Target, a DUF5615 domain-containing protein from the Terrabacteria group (possibly a single domain of it): MNFLADENLDKLVDRLRQDGHFVWYVAEMERGISDDVVLDLANQEGALLLTSDKDFGELVFRLRRIASGVVLLVMRSRKI

Starting nanobody, numbered sequentially rather than by an antibody scheme: EVQLVESGGGLVQAGGSLRLSCVASGIDFSNAPLAWYRQPPGNERDWVATIYRDFTAYADSVKGRFTVSRDNAKNTLYLQMNSLEPEDTATYYCWDYSNRIWGQGTLVTVSS

Computed backbone of the complex, before any changes:
Amino acid sequence: MNFLADENLDKLVDRLRQDGHFVWYVAEMERGISDDVVLDLANQEGALLLTSDKDFGELVFRLRRIASGVVLLVMRSRKI
Amino acid sequence: EVQLVESGGGLVQAGGSLRLSCVASGIDFSNAPLAWYRQPPGNERDWVATIYRDFTAYADSVKGRFTVSRDNAKNTLYLQMNSLEPEDTATYYCWDYSNRIWGQGTLVTVSS
Repeated sequence: MNFLADENLDKLVDRLRQDGHFVWYVAEMERGISDDVVLDLANQEGALLLTSDKDFGELVFRLRRIASGVVLLVMRSRKI
Repeated sequence: EVQLVESGGGLVQAGGSLRLSCVASGIDFSNAPLAWYRQPPGNERDWVATIYRDFTAYADSVKGRFTVSRDNAKNTLYLQMNSLEPEDTATYYCWDYSNRIWGQGTLVTVSS
């Protein structure tokens, strides 16, 4: 399973790579890359989109902008 | 059958350079996502670098010092390692993400 991780997911990306998974990570791509380019890449590569942006993830999923699916990451801080 | 064979490891002084090779067979090499991992003595295997088409990515500890590349005509993945540090001492493995296959590894020892 190929993954495409949205921004600000450094720890998750590190863990996935440590476990031997291929991950496209937006923070490692050209700055200013648009959401449309990210979605096109995920679809071309059959990648599961990982995002903590609830509004973006829900919109993309409802409009079926991505073929392989979306995982919304809910951050829960024990101290924040 | 898928096979990955690493070579190019050896003993090098800190600040030196090495180039590792991984020759692949039995895969669609030009379309394969591939990686280098390393296992320091007594430690877990750590991700080093990934290459797939035009995409490359590096672990923070090697950015600016290591360069992953490939030669599709030779079915060979490379890792150019510059400015080597004793902490880079490890067995280096290539990894095929699609087939989930490791090579046998090549040992790099960096001395102070």

All binding outcomes here are computed from structures that are themselves predicted, and nothing is measured.

## Step 1: positions 33 and 55

The computed result for Pro33Ala+Phe55Leu is far weaker binding than in the starting design. There, binder Pro33 in CDR1 rests on target Phe22, and binder Phe55 in CDR2 lies against target Phe22 and Trp24. The variant has no reliable predicted pose. Smaller side chains may cover these rings less well, but neither change can be blamed alone. The starting design is kept.

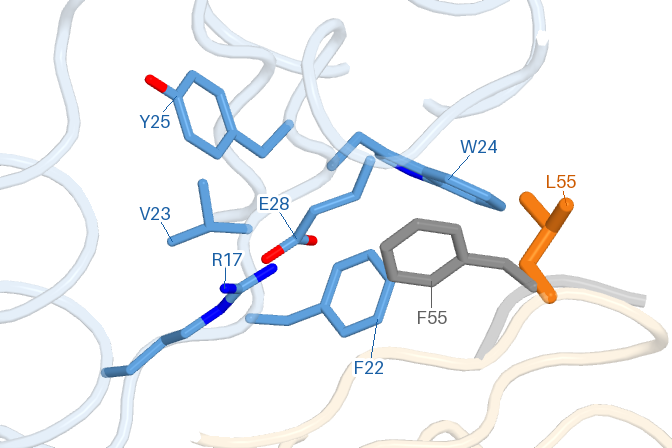
Phe55Leu overlaid on the starting pose near target Phe22 and Trp24, with the old side chain gray, the new one orange and target residues blue. Throughout, dashed lines are the polar contacts of just the one model drawn; the text goes by what most predictions agree on, which may be fewer bonds.

## Step 2: positions 52 and 55

Tyr52His+Phe55Arg makes predicted binding stronger. Like the tyrosine before it, binder His52 contacts target Phe22 and Trp24 and hydrogen-bonds to target Glu45, although it does not pack against that glutamate. Binder Arg55 gives up target Phe22, keeps Trp24, reaches Leu41 and forms a salt bridge with Glu30. Arginine probably suits this site because its long side chain can lie along nonpolar groups while bringing a positive charge to an acid.

Binder Thr50 and Ala57 also gain contact with target Trp24, while the backbone of binder Trp47 loses a hydrogen bond to target Gln18. The gain belongs to the pair, and both changes are carried forward.

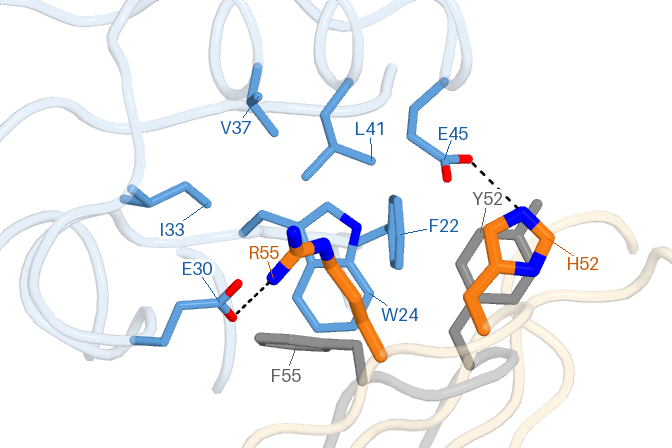
Tyr52His+Phe55Arg with target Phe22, Trp24, Glu30, Leu41 and Glu45.

## Step 3: positions 33 and 97

With Pro33Ser+Tyr97Arg in place, the nanobody is expected to bind far worse than the best design so far. Binder Pro33 normally meets target Phe22, and binder Tyr97 in CDR3 spreads over the target loop of Gly20, His21 and Phe22. The variant cannot be placed with confidence. Polar side chains may be poor substitutes for rings on this surface, and the pair is dropped.

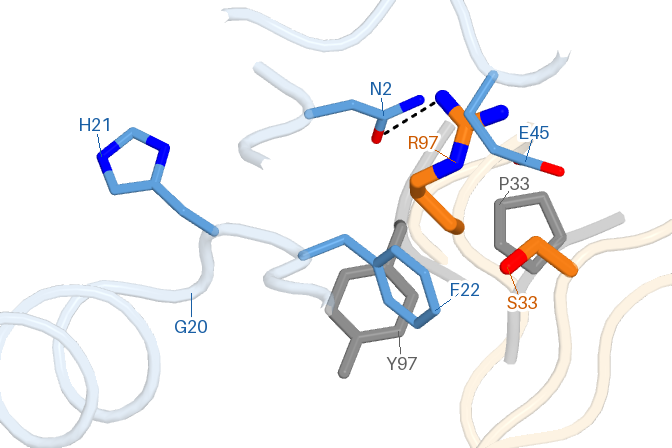
Pro33Ser+Tyr97Arg with target Gly20, His21 and Phe22.

## Step 4: positions 52 and 95

In the His52Met+Trp95Thr variant, the modelled hold on the target is far weaker. Beforehand, binder His52 hydrogen-bonds to target Glu45, and binder Trp95 in CDR3 covers target Gly20 and bonds to its backbone. No dependable pose emerges afterward. Methionine cannot donate the histidine's hydrogen bond, and threonine is probably too short to stand in for tryptophan. Neither change is kept.

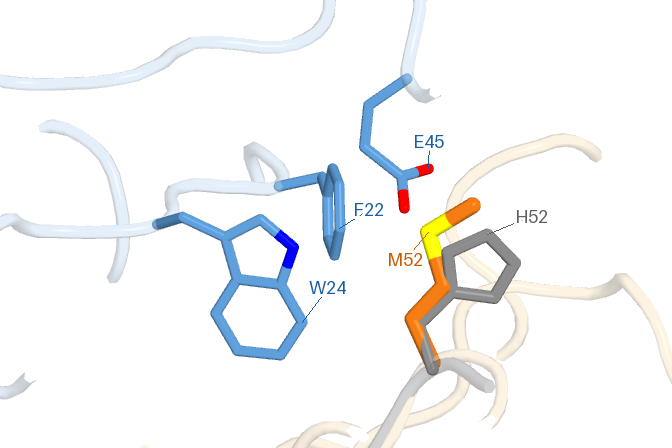
His52Met overlaid on the earlier pose, with target Phe22, Trp24 and Glu45.

## Step 5: positions 33 and 97

The prediction for Pro33Thr+Tyr97Asp is that it greatly reduces binding. The changes again remove binder rings that touch target Phe22, and the bound arrangement becomes uncertain. A negative charge at binder position 97 fails as the positive one does in step 3, suggesting that lost packing at either site matters more than the sign of the charge. The step 2 design stands.

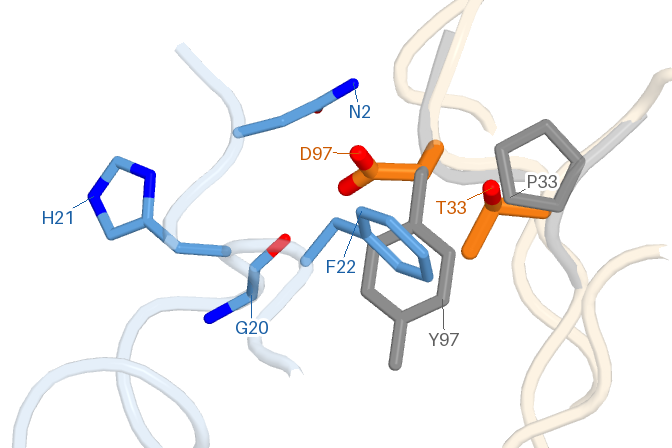
Pro33Thr+Tyr97Asp overlaid on the earlier pose, with target Gly20, His21 and Phe22.

## Step 6: positions 52 and 97

Computed binding for His52Phe+Tyr97Gln is far weaker, and the pair is discarded. Phenylalanine keeps a ring at binder position 52 but has no donor for target Glu45. Glutamine lacks the broad face that binder Tyr97 presents to target Gly20, His21 and Phe22. Either loss could matter, though there is no trustworthy pose in which to check.

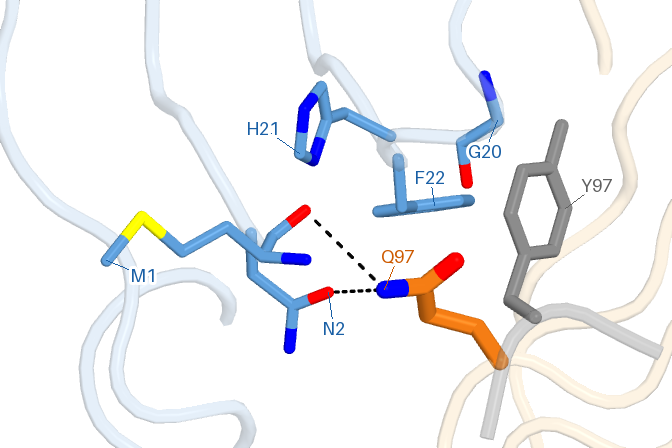
Tyr97Gln with target Gly20, His21 and Phe22.

## Step 7: positions 97 and 100

Tyr97Gly+Arg100Asp is predicted to make binding far weaker. In the best design so far, binder Arg100 in CDR3 hydrogen-bonds to the backbone of target Asp19, next to the loop that binder Tyr97 covers. Glycine removes that cover, and aspartate may be repelled by the target's own aspartate. The variant's contacts cannot be assigned, and it is set aside.

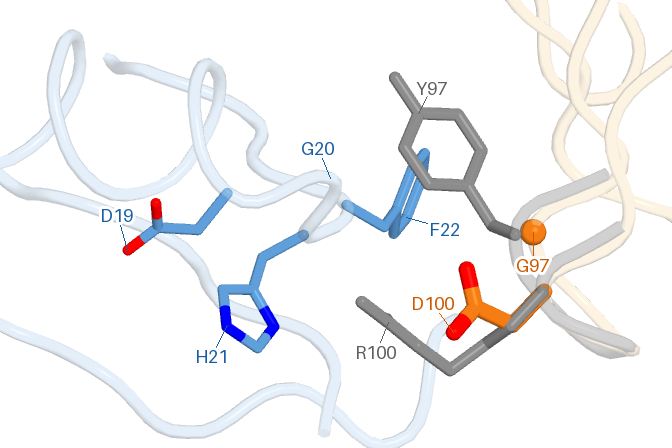
Tyr97Gly+Arg100Asp overlaid on the earlier pose, with target Asp19, Gly20, His21 and Phe22.

## Step 8: positions 55 and 57

In the Arg55Val+Ala57Val variant, the predicted grip on the target is much weaker. Binder Val55 still touches target Trp24 but loses Leu41 and the salt bridge to Glu30. Also in CDR2, binder Val57 meets target Glu28 instead of Trp24, and binder Thr50 loses that tryptophan too. The missing charge pair and thinner packing around the target ring plausibly explain the decline. Both changes are rejected.

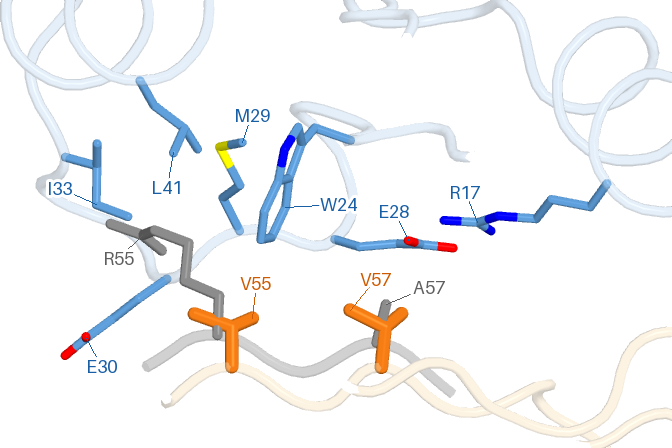
Arg55Val+Ala57Val with target Trp24, Glu28, Glu30 and Leu41.

## Step 9: positions 55 and 97

With Arg55His+Tyr97Ile in place, binding is expected to be far poorer. Binder His55 retains only target Trp24, apparently lacking the reach for Leu41 and Glu30. Binder Ile97 keeps target His21 and Phe22 but leaves Gly20.

Elsewhere, binder Thr50 and Ala57 separate from target Trp24, and binder Arg100 releases target Asp19. New framework hydrogen bonds, from binder Tyr37 to the backbone of target Gly20 and from the backbone of binder Trp47 to target Gln18, seem not to compensate. The step 2 design is retained.

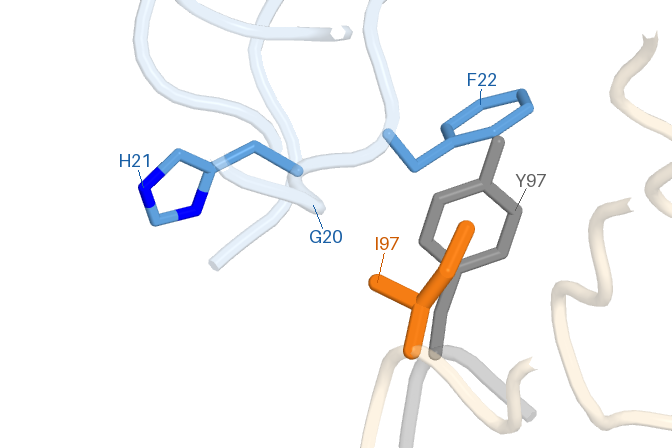
Tyr97Ile with target Gly20, His21 and Phe22.

## Step 10: positions 53 and 58

The prediction for Arg53Met+Tyr58Phe is that it enhances binding. Binder Arg53 in CDR2 lies against target Gln44 and forms a salt bridge with target Glu45, whereas Met53 makes no consistent contact. Binder position 58, also in CDR2, only grazes target Glu28 as either tyrosine or phenylalanine. The contacts do not explain the gain, but this salt bridge appears dispensable. Both changes join His52 and Arg55 in the best design so far.

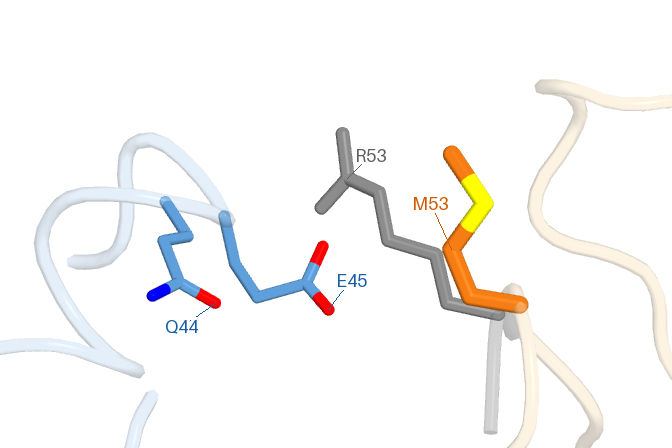
Arg53Met with target Gln44 and Glu45.

## Step 11: positions 55 and 56

The computed result for Arg55Pro+Thr56Ala is far weaker binding. Binder Thr56 in CDR2 only brushes target Trp24, while binder Arg55 engages target Trp24, Leu41 and Glu30. Proline removes the charge and reach and may also distort the loop. With no settled pose for the variant, this remains conjecture. The pair is not carried forward.

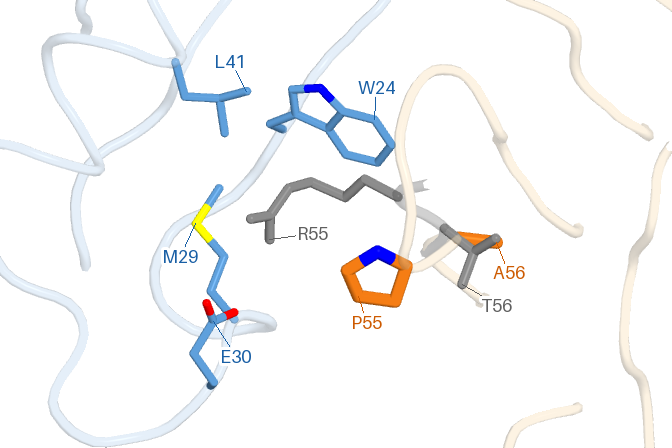
Arg55Pro+Thr56Ala overlaid on the earlier pose, with target Trp24, Glu30 and Leu41.

## Step 12: positions 33 and 55

Pro33Phe+Arg55Ala makes modelled binding far weaker, leaving no credible pose. Alanine cannot reproduce the salt bridge from binder Arg55 to target Glu30. Phenylalanine could in principle stack with target Phe22, but it may be too bulky for the space that binder Pro33 fills. The step 10 design stays in place.

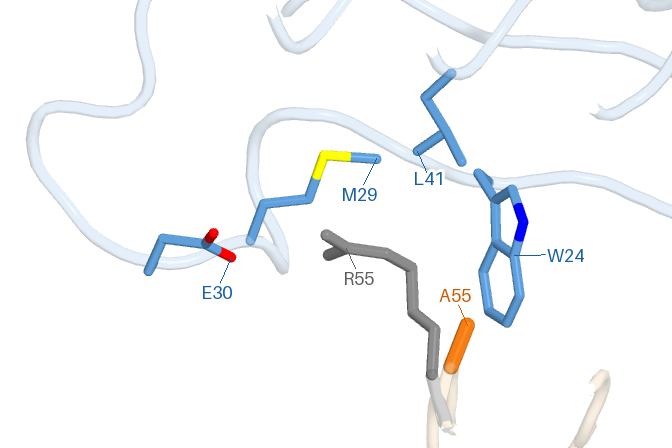
Arg55Ala overlaid on the earlier pose, with target Trp24, Glu30 and Leu41.

## Step 13: positions 52 and 55

With His52Tyr+Arg55Phe in place, the nanobody is predicted to bind far worse. In the best design so far, binder His52 packs against target Phe22 and Glu45 and hydrogen-bonds to the latter, while binder Arg55 pairs with target Glu30. This variant reverses step 2, and its decline supports keeping histidine and arginine.

The same tyrosine and phenylalanine make defined contacts in the starting design, yet give no reliable pose alongside binder Met53 and Phe58. Their effect therefore seems to depend on the rest of CDR2. The reversal is discarded.

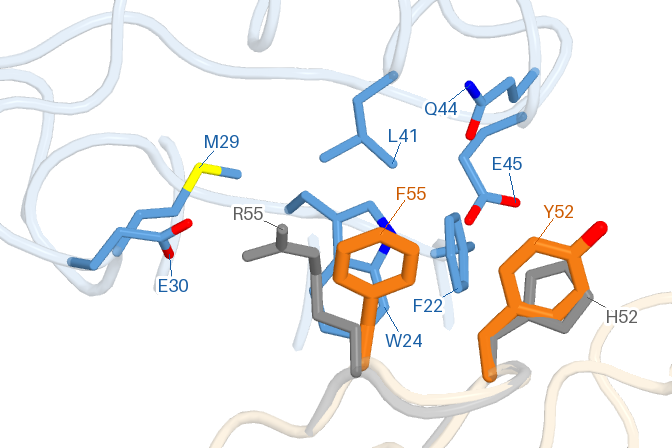
His52Tyr+Arg55Phe overlaid on the earlier pose, with target Phe22, Trp24, Glu30 and Glu45.

## Step 14: positions 33 and 57

In the Pro33Gln+Ala57Tyr variant, the computed hold on the target is far weaker. Binder Pro33 and Ala57 are compact residues set against target Phe22 and Trp24, respectively. Larger replacements may crowd those rings, although the variant's placement is too uncertain to show a clash. Neither change is adopted.

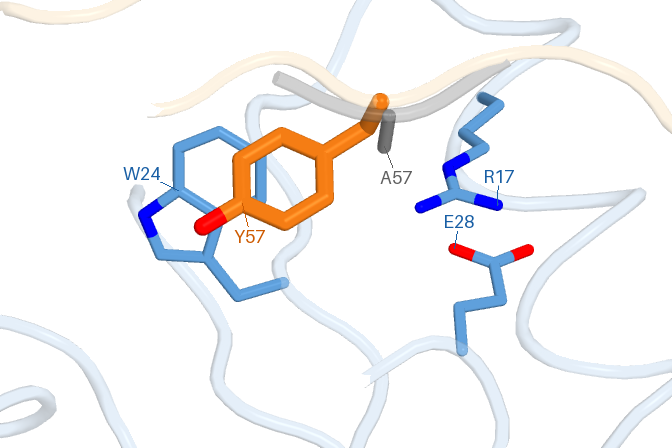
Ala57Tyr overlaid on the earlier pose, with target Arg17, Trp24 and Glu28.

## Step 15: positions 50 and 58

Thr50Tyr+Phe58Tyr is predicted to reduce binding sharply, with no well-defined complex. Binder Thr50 in CDR2 touches both target Phe22 and Trp24, whereas binder Phe58 hardly reaches target Glu28. Earlier designs accommodate tyrosine at 58, so excess bulk at 50 is the likelier cause, though it is not tested alone. The pair is dropped.

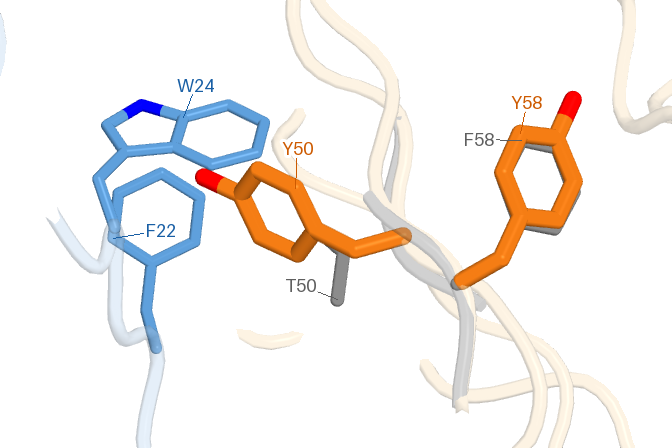
Thr50Tyr+Phe58Tyr overlaid on the earlier pose, with target Phe22 and Trp24.

## Step 16: positions 33 and 56

Computed binding for Pro33Met+Thr56Leu is far weaker, and the variant's contacts are unresolved. Flexible methionine may fit target Phe22 less well than the binder's rigid proline, and leucine adds bulk where binder Thr56 only skims target Trp24. Nonpolar character alone seems insufficient, and neither change is kept.

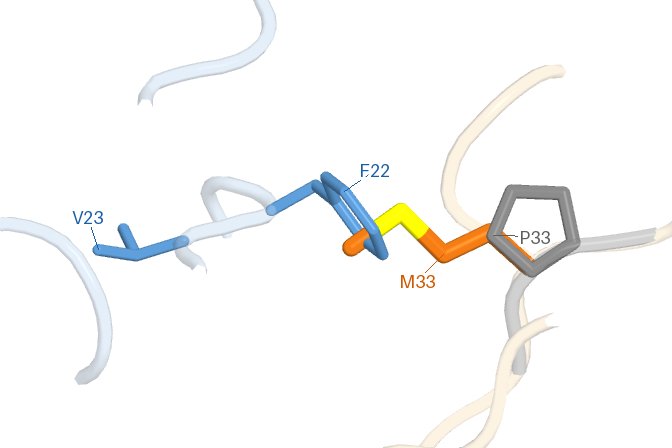
Pro33Met overlaid on the earlier pose, with target Phe22 and Val23.

## Step 17: positions 56 and 100

Thr56Ser+Arg100Leu leaves predicted binding about the same. Binder Ser56 grazes target Trp24 as the threonine does. Binder Leu100 loses the arginine's hydrogen bond to the backbone of target Asp19 and finds no stable partner. That bond appears to contribute little, which points toward Tyr97Gly in step 7 without clearing aspartate at 100. The best design so far is unchanged.

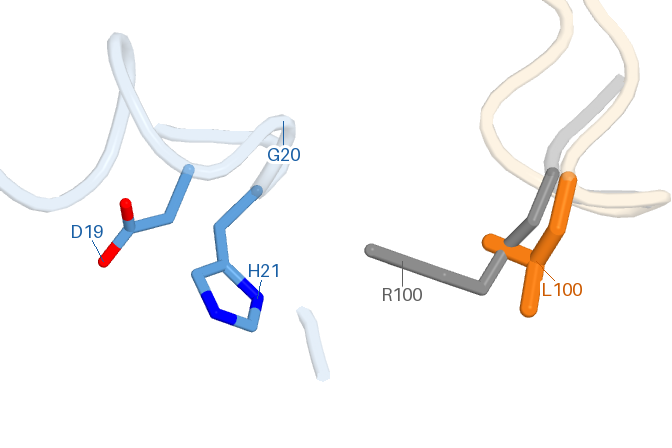
Arg100Leu with target Asp19, Gly20 and His21.

## Step 18: positions 55 and 97

With Arg55Tyr+Tyr97Trp in place, the nanobody is expected to bind much less well, and no convincing pose is found. Tyrosine at binder position 55 could lie against target Trp24 but cannot form a salt bridge with Glu30. Tryptophan keeps binder position 97 aromatic, yet may fit differently over target Gly20, His21 and Phe22. The variant is set aside.

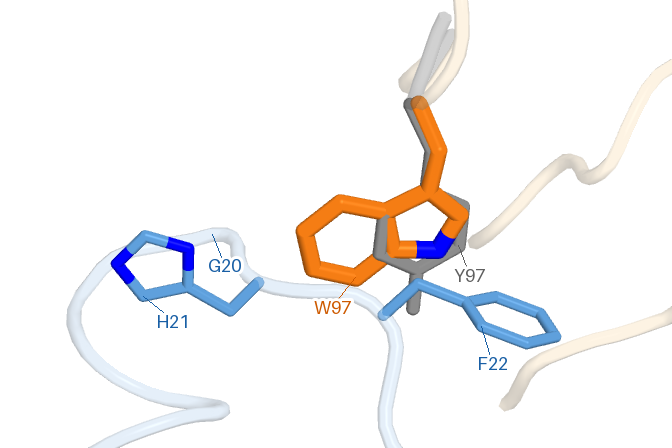
Tyr97Trp overlaid on the earlier pose, with target Gly20, His21 and Phe22.

## Step 19: positions 52 and 97

In the His52Tyr+Tyr97Met variant, the predicted hold on the target is far weaker, and the pose is uncertain. Binder Tyr52 can hydrogen-bond to target Glu45, as in the starting design, but may fit the altered CDR2 poorly. Methionine at binder position 97 also removes the ring that covers target Gly20, His21 and Phe22. The two effects cannot be separated, and neither change is retained.

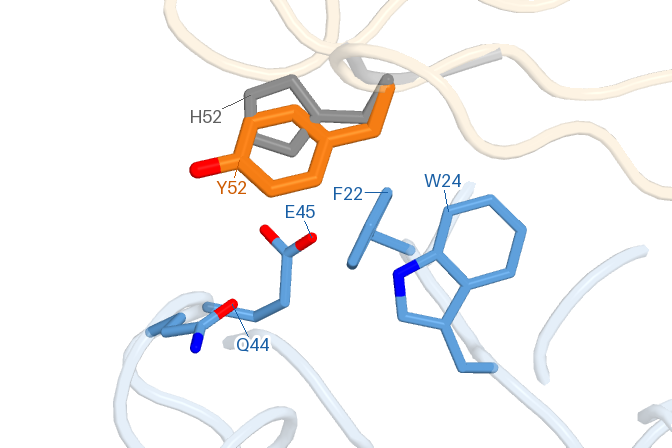
His52Tyr overlaid on the earlier pose, with target Phe22, Trp24, Gln44 and Glu45.

## What the predictions favor

The best design overall comes from step 10. It carries Tyr52His+Arg53Met+Phe55Arg+Tyr58Phe, has a confidently modelled interface and is predicted to bind far better than the starting nanobody.

Final sequence: EVQLVESGGGLVQAGGSLRLSCVASGIDFSNAPLAWYRQPPGNERDWVATIHMDRTAFADSVKGRFTVSRDNAKNTLYLQMNSLEPEDTATYYCWDYSNRIWGQGTLVTVSS

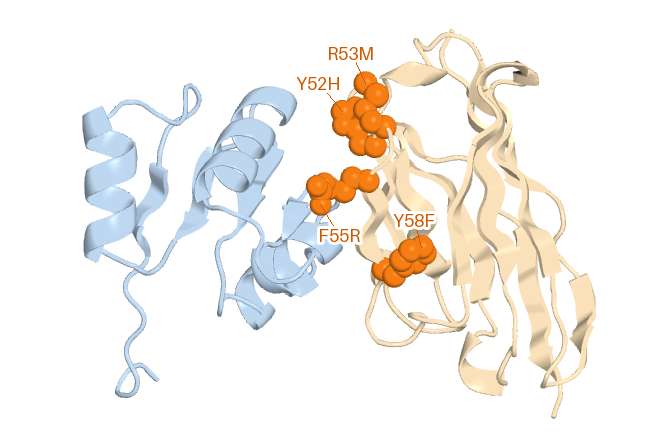
The whole final complex, with the target pale blue, the binder pale orange and side chains that differ from the start as orange spheres.

The predictions favor close packing around target Phe22 and Trp24, with polar partners for the nearby acids. On the binder, compact Pro33, Thr50 and Ala57 fit against these rings. His52 combines packing with a hydrogen bond to target Glu45, and the long, positive Arg55 spans target Trp24, Leu41 and Glu30. Aromatic binder residues Trp95 and Tyr97 cover the target loop around Gly20. In the binder framework, which no step alters, Tyr37 and Trp47 meet target Arg17, while Glu44 and the Arg45 backbone hydrogen-bond to target Gln18.

There appears to be more freedom at binder positions 53, 56, 58 and 100, where methionine, serine, phenylalanine and leucine, respectively, are tolerated. The predictions argue against replacing binder Pro33, His52, Arg55, Trp95 or Tyr97, and against enlarging positions 50 and 57. Because every change comes paired with another, this advice is best supported at 33, 52, 55 and 97, where several different replacements accompany large predicted losses.